User: Which surface of this thioredoxin-like fold domain-containing protein from Vairimorpha does the 72-residue minibinder cover?

Target: MFTRKSDCTTFDKVKSYVEKLNEDVLLIFGSTKCPPCRELSRFLDNYNTEKEFVIIDLKKPDFKDMDICREKYGLTAFPTYIVVDKDMNKKIMEIGYKGEEYFEKFINTHFK

Starting binder: SLEEELLEYIEDFAFSLLGRSDEFTEEHMEEFREFLKEEDEEIFKLFDKLYKRNKEGLLKFMQEIFEEYKNQ

This is the structural model for those sequences.
Amino acid sequence: MFTRKSDCTTFDKVKSYVEKLNEDVLLIFGSTKCPPCRELSRFLDNYNTEKEFVIIDLKKPDFKDMDICREKYGLTAFPTYIVVDKDMNKKIMEIGYKGEEYFEKFINTHFK
Amino acid sequence: SLEEELLEYIEDFAFSLLGRSDEFTEEHMEEFREFLKEEDEEIFKLFDKLYKRNKEGLLKFMQEIFEEYKNQ
Repeated sequence: MFTRKSDCTTFDKVKSYVEKLNEDVLLIFGSTKCPPCRELSRFLDNYNTEKEFVIIDLKKPDFKDMDICREKYGLTAFPTYIVVDKDMNKKIMEIGYKGEEYFEKFINTHFK
Repeated sequence: SLEEELLEYIEDFAFSLLGRSDEFTEEHMEEFREFLKEEDEEIFKLFDKLYKRNKEGLLKFMQEIFEEYKNQ
């Protein structure tokens, strides 16, 4: 069962939350005005898995620090998935939503 | 404003397209038009008015935004 958090409005709030979890988390950067982001969101709304991991949704306009993160992590498109450690260091980055099977393979590779 | 909100839709669509295409085509503008129709009727009406008035000019404008992101 995975946790999905969508209420972090700033990067500092993301850092604080991830620090308290003390584990790798999946950041998903996007926008409410992005069609593939909408497709991903619909998939995740119905996704069931026994794996335990955390997704933090960071979507414009509610997430206010997109420019900071774009520079810090090198975002070149929406959506972008980034696995970060407890110190917010990027471990891996995937650009673009490539469908449900690809997403599940990505999760199975990087989360237990 | 509605115009500012429409621009945000265009910008975020263009940025999302960079993940799957090297160019912004007329077919992508049609995809965007259908997306707006389903997502936001008020913004769609504004876009559709511009679309019917000057489709070629609108396409060129959206292509310019896409190229700005591509070349950043």

Expert: It covers the target's Ser31 to Arg38 stretch, Lys60, Arg70 and the loop from Leu75 to Phe78, reaching toward Ile95 and Gly96. This surface mixes positive charges with nonpolar rings, and the binder meets it with its first two helices. All structures here, and all verdicts on whether binding rises, falls or holds, are computed rather than measured.

User: Does the binder mutant E5H+Y9F+F15V+E38D lose affinity for the target?

Expert: Yes, predicted affinity falls. In the starting design, binder Phe15 rests against target Arg70, Thr76, Ala77 and Phe78, and binder Tyr9 against target Lys33. Valine may be too short to replace that phenylalanine, but the mutant cannot be placed reliably, and any of the substitutions could contribute.

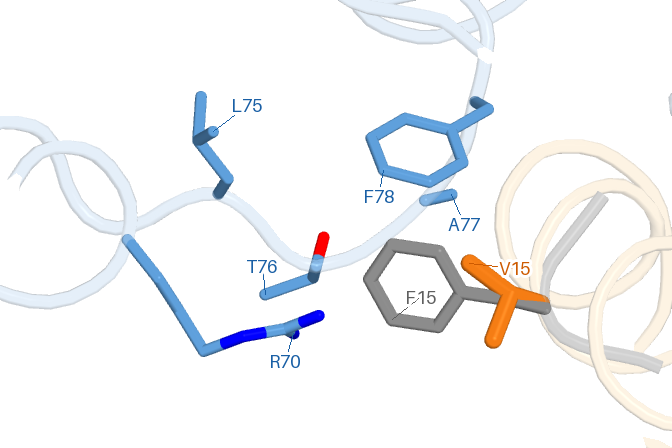
F15V, with the old side chain gray, the new one orange, and target Arg70 and Leu75 to Phe78 blue. Only one of the repeated predictions is pictured each time, with dashes for its possible hydrogen bonds; a bond that most other predictions lack is treated as absent in the text.

User: Rate F35L: helps, hurts, or neutral?

Expert: It hurts predicted binding. Phe35, on the binder's second helix, lies against target Lys33 and Pro35, and with leucine no dependable bound arrangement emerges. Aromatic rings stack well on proline, which may be what leucine lacks.

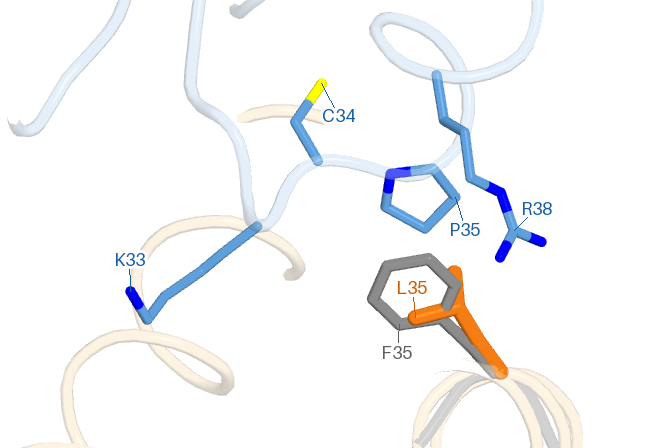
F35L laid onto the earlier pose, beside target Lys33, Pro35 and Arg38.

User: Would E8I disrupt binding?

Expert: Yes, binding is expected to suffer. Glu8, on the binder's first helix, lies along target Lys33 and forms a salt bridge with it. Isoleucine cannot pair with that charge, a plausible cause, though the mutant's placement is uncertain.

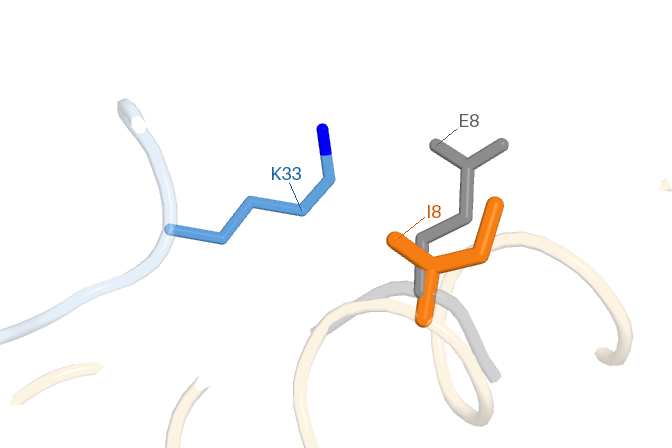
E8I beside target Lys33.

User: Is binding better after L46F, or not?

Expert: Not better; it is predicted to be about unchanged. Leu46, on the binder's third helix, makes no lasting target contact. The mutant's docking is unresolved, and the starting design remains the current lead.

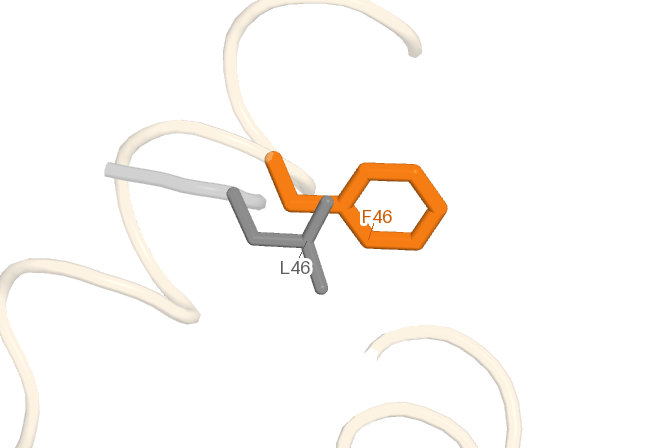
L46F, with no target residue close enough to draw.

User: True or false: F15N+S16M+F35Q makes a weaker binder.

Expert: True, it is modelled as weaker. Two contacting rings become polar amides, and methionine may crowd the spot where binder Ser16 meets target Cys34, Pro36 and Phe78. No reliable complex is available to check either explanation.

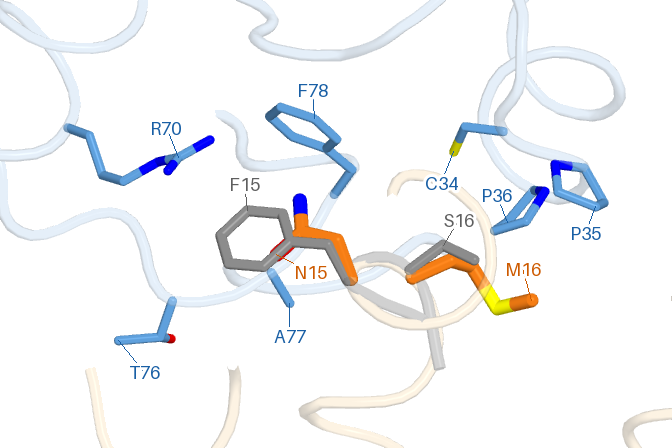
F15N+S16M laid onto the earlier pose, near target Cys34, Pro36, Arg70 and Phe78.

User: Pick the word for D12N+F15I+F35Y binding: stronger or weaker?

Expert: Weaker, by prediction. Binder Asp12 hydrogen-bonds to target Ser31 and forms a salt bridge with target Lys60. Asparagine gives up that charge, but two contacting phenylalanines also change and the new geometry is unclear, so the cause stays open.

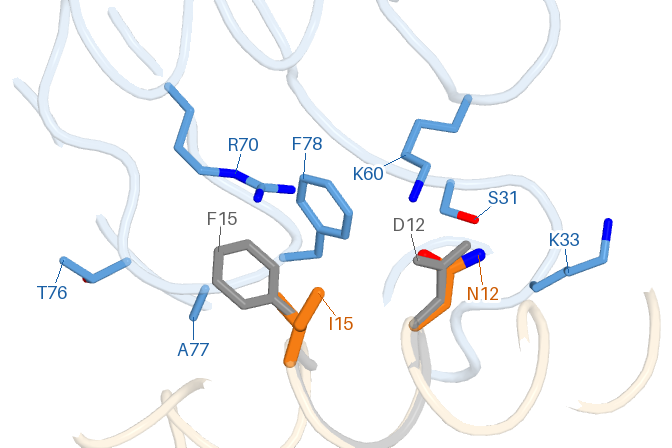
D12N+F15I laid onto the earlier pose, near target Ser31, Lys60, Arg70 and Phe78.

User: Does S16D+F35I+E39N lose affinity?

Expert: Yes, computed affinity drops, with no settled binding mode. Aspartate puts a charge near target Pro36 and Phe78, isoleucine removes the ring beside target Pro35, and asparagine cannot keep binder Glu39's salt bridge to target Arg38. Each could be costly.

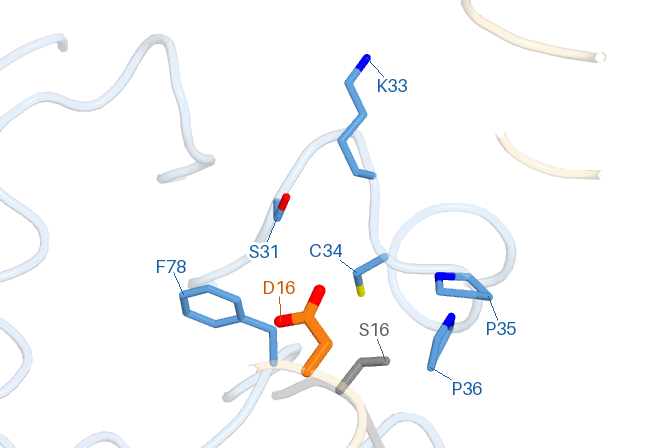
S16D near target Cys34, Pro36 and Phe78.

User: Does G19A help, hurt, or do neither?

Expert: It helps greatly in the predictions and becomes the current lead. Binder Gly19 only grazes target Ala77, while alanine also brushes target Ile95 and Gly96. Such light contacts hardly explain so large a gain. Alanine favors helices more than glycine does, so it may also steady the binder's first helix.

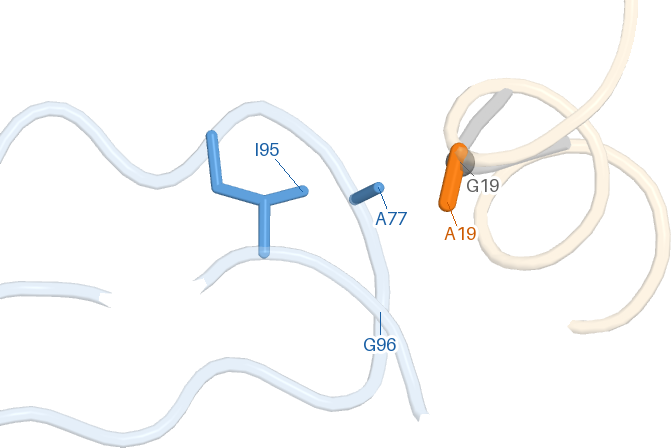
G19A beside target Ala77, Ile95 and Gly96.

User: Would adding F32L+E39D+Y51I disrupt binding?

Expert: No, it enhances predicted binding, and all three join the current lead. Binder Asp39 keeps the salt bridge to target Arg38, without the longer glutamate's packing against it. Binder positions 32 and 51 have no sustained target contact before or after, so the gain's source is unclear.

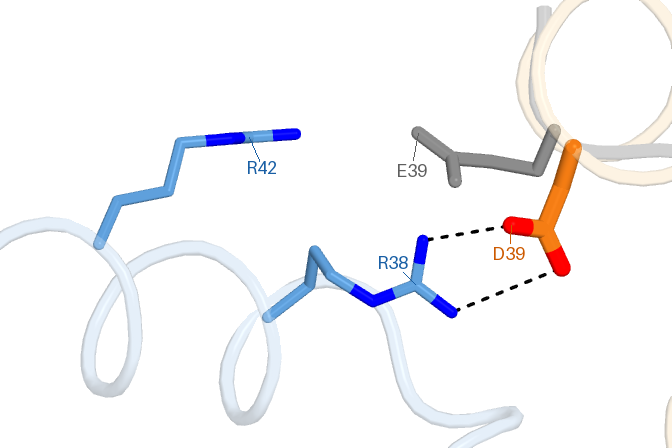
E39D beside target Arg38 and Arg42.

User: Is binding better after F15N+S16G+F35Y+Y69K?

Expert: No, it is predicted to be far worse, with no trustworthy placement. The binder loses its Phe15 ring, gains a flexible glycine within a helix and adds a hydroxyl to the ring beside target Pro35. Its new Lys69 might also repel target Arg70. These effects cannot be separated.

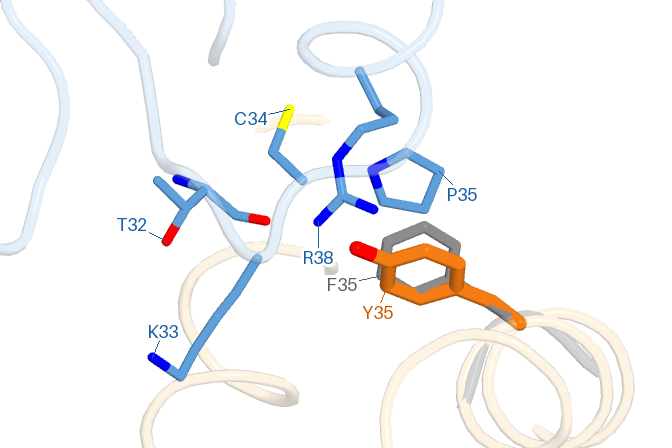
F35Y laid onto the earlier pose, beside target Lys33, Pro35 and Arg38.

User: True or false: L36V+E41P+L59I+Y69L weakens binding.

Expert: False, modelled binding strengthens, making this the current lead. Binder Leu69 skims target Arg70 as the tyrosine does, and the other three positions still make no regular contact. Elsewhere, binder Glu5 gains a salt bridge to target Lys33, suggesting an indirect adjustment that no single substitution can claim.

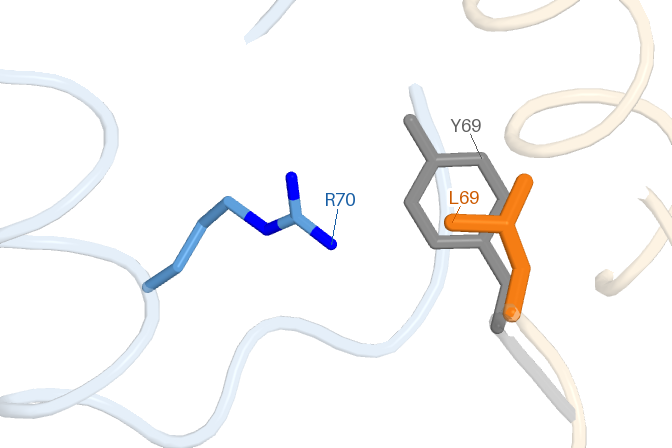
Y69L beside target Arg70.

User: Stronger or weaker with F15L+A19S+D39S?

Expert: Far weaker, as computed. Binder Leu15 retains packing on target Ala77 and Phe78 and a backbone hydrogen bond to the latter, but loses target Arg70 and Thr76. Binder Ser19 no longer grazes target Ala77, and binder Ser39 offers target Arg38 a hydrogen bond instead of a salt bridge. The binder's Ser16 and Gln72 also lose their respective contacts with target Phe78 and Arg70. New packing between binder Phe35 and target Cys34 apparently cannot compensate.

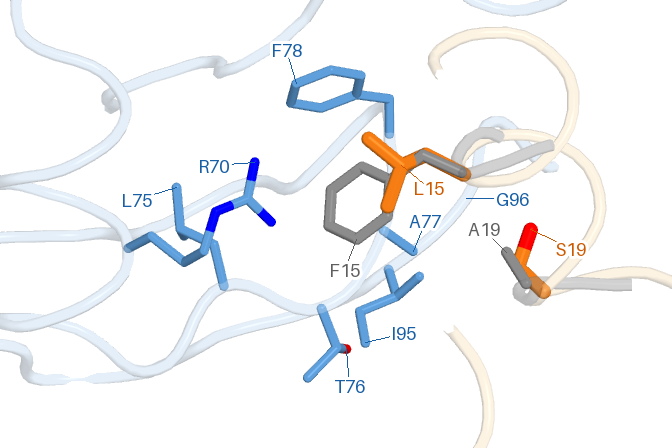
F15L+A19S near target Arg70, Thr76, Ala77, Phe78 and Ile95.

User: Does D12H+F15V+A19I+F35W lose affinity?

Expert: Yes, a large loss is predicted. Histidine removes the negative partner of target Lys60, valine shrinks the side chain facing target Phe78, and binder positions 19 and 35 grow bulkier. Poor fit is plausible, though the new contacts cannot be established.

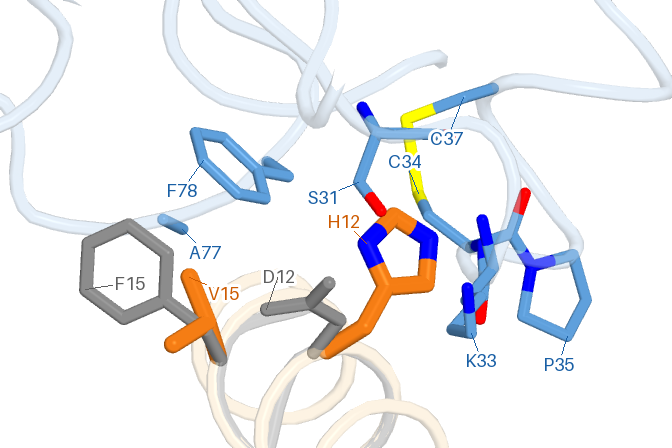
D12H+F15V laid onto the earlier pose, near target Ser31, Lys33, Ala77 and Phe78.

User: Rate S1G: helps, hurts, or neutral?

Expert: Neutral in the predictions, and it is not carried forward. The binder's first residue has no persistent contact with the target as either serine or glycine.

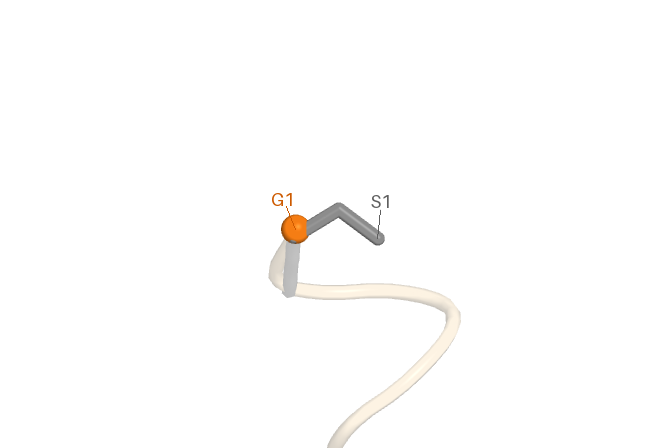
S1G, with no target residue near enough to show.

User: Would S1G+S21P+I65V disrupt binding?

Expert: Yes, predicted binding falls sharply. None of these positions steadily touches the target, yet binder Ser16 loses its packing on target Phe78. Since S1G alone is neutral, the likelier causes are proline reshaping the loop after the binder's first helix or valine loosening the packing of its fourth.

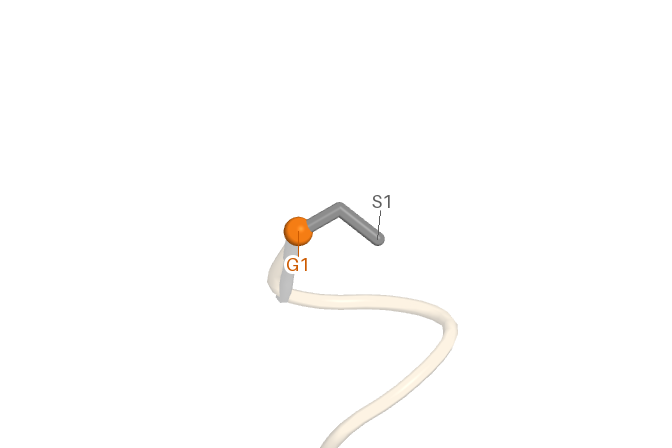
The S1G substitution, with no target residue within drawing range.

User: Is binding better after E8Y+Y9Q+A19T, or not?

Expert: It is expected to be much worse, and the mutant finds no convincing position. Binder Glu8 and Tyr9 both lie against target Lys33, so replacing them probably costs a charge pair and aromatic packing. Branched threonine may also suit the helix less than alanine.

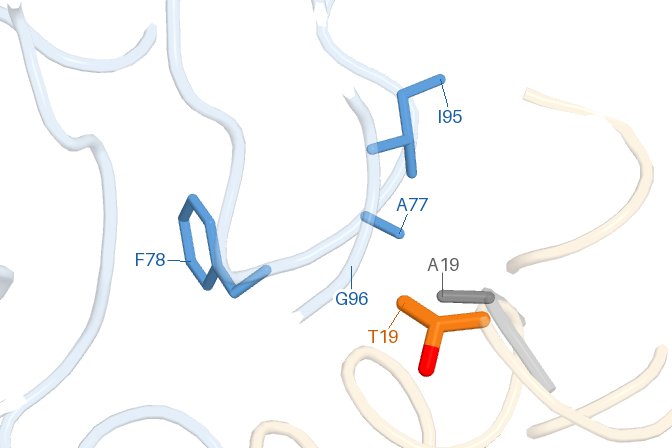
A19T near target Ala77, Phe78, Ile95 and Gly96.

User: True or false: A19R+D39E+G57E+I65V makes a weaker binder.

Expert: True, far weaker by prediction, despite added contacts. Binder Arg19 hydrogen-bonds to target Thr76 and presses on target Ala77 and Ile95. Binder Glu39 and Glu38 both pair with target Arg38, and binder Phe35 reaches target Cys34. These contacts do not explain the loss. The cost might lie in accommodating arginine, or in G57E or I65V, away from the interface.

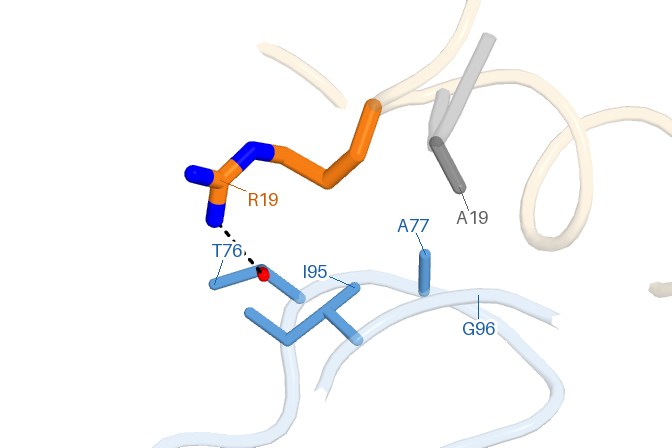
A19R beside target Thr76, Ala77, Ile95 and Gly96.

User: Pick the word for F13K+S16I+F35I+D39E: stronger or weaker?

Expert: Much weaker in the modelling, with no well-defined complex. Binder Phe13 and Phe35 both cover target Pro35 in the current lead, and both rings are removed. Isoleucine may also be too bulky where binder Ser16 meets target Pro36 and Phe78.

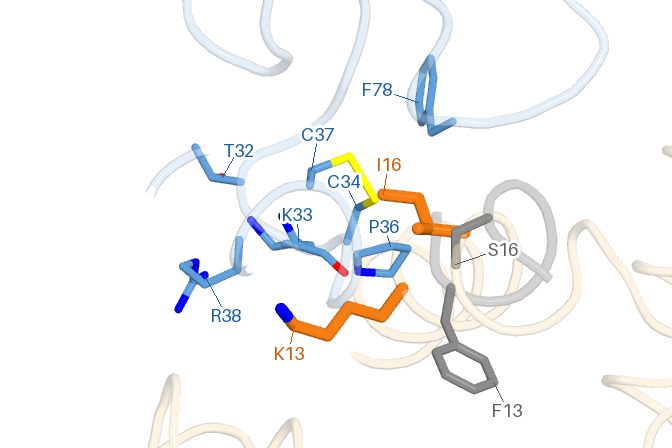
F13K+S16I laid onto the earlier pose, near target Cys34, Pro36 and Phe78.

User: Which design is best overall?

Expert: The one carrying G19A, F32L+E39D+Y51I and L36V+E41P+L59I+Y69L. It is predicted to bind far better than the start, with a confidently modelled interface.

Final binder: SLEEELLEYIEDFAFSLLARSDEFTEEHMEELREFVKEDDPEIFKLFDKLIKRNKEGLIKFMQEIFEELKNQ

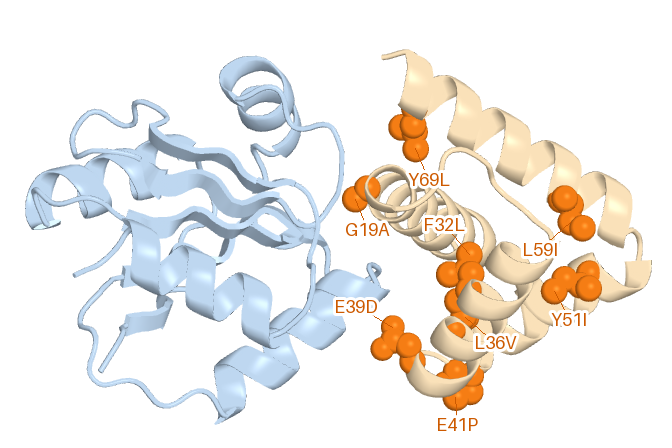
The final complex, with the target pale blue, the binder pale orange and side chains that differ from the start as orange spheres.

User: What does this target want from a binder?

Expert: The predictions favor acidic side chains facing its positive charges: binder Glu5 and Glu8 at target Lys33, binder Asp12 at target Lys60 and nearby Ser31, and binder Asp39 at target Arg38. Binder Tyr9 adds packing on target Lys33, and binder Gln72 a hydrogen bond to target Arg70.

They also favor aromatic cover, with binder Phe13 and Phe35 over target Pro35, and binder Phe15 spanning target Arg70 and Thr76 to Phe78. Small residues complete the fit: binder Ser16 against target Pro36 and Phe78, and alanine rather than glycine at binder position 19.

Single substitutions support the binder's Glu8, Ala19 and Phe35; the other preferences are inferred from contacts and combined changes. The predictions argue against removing those acids or rings and against enlarging binder positions 16 and 19. They also warn against assuming that extra contacts help or that changes away from the interface are harmless.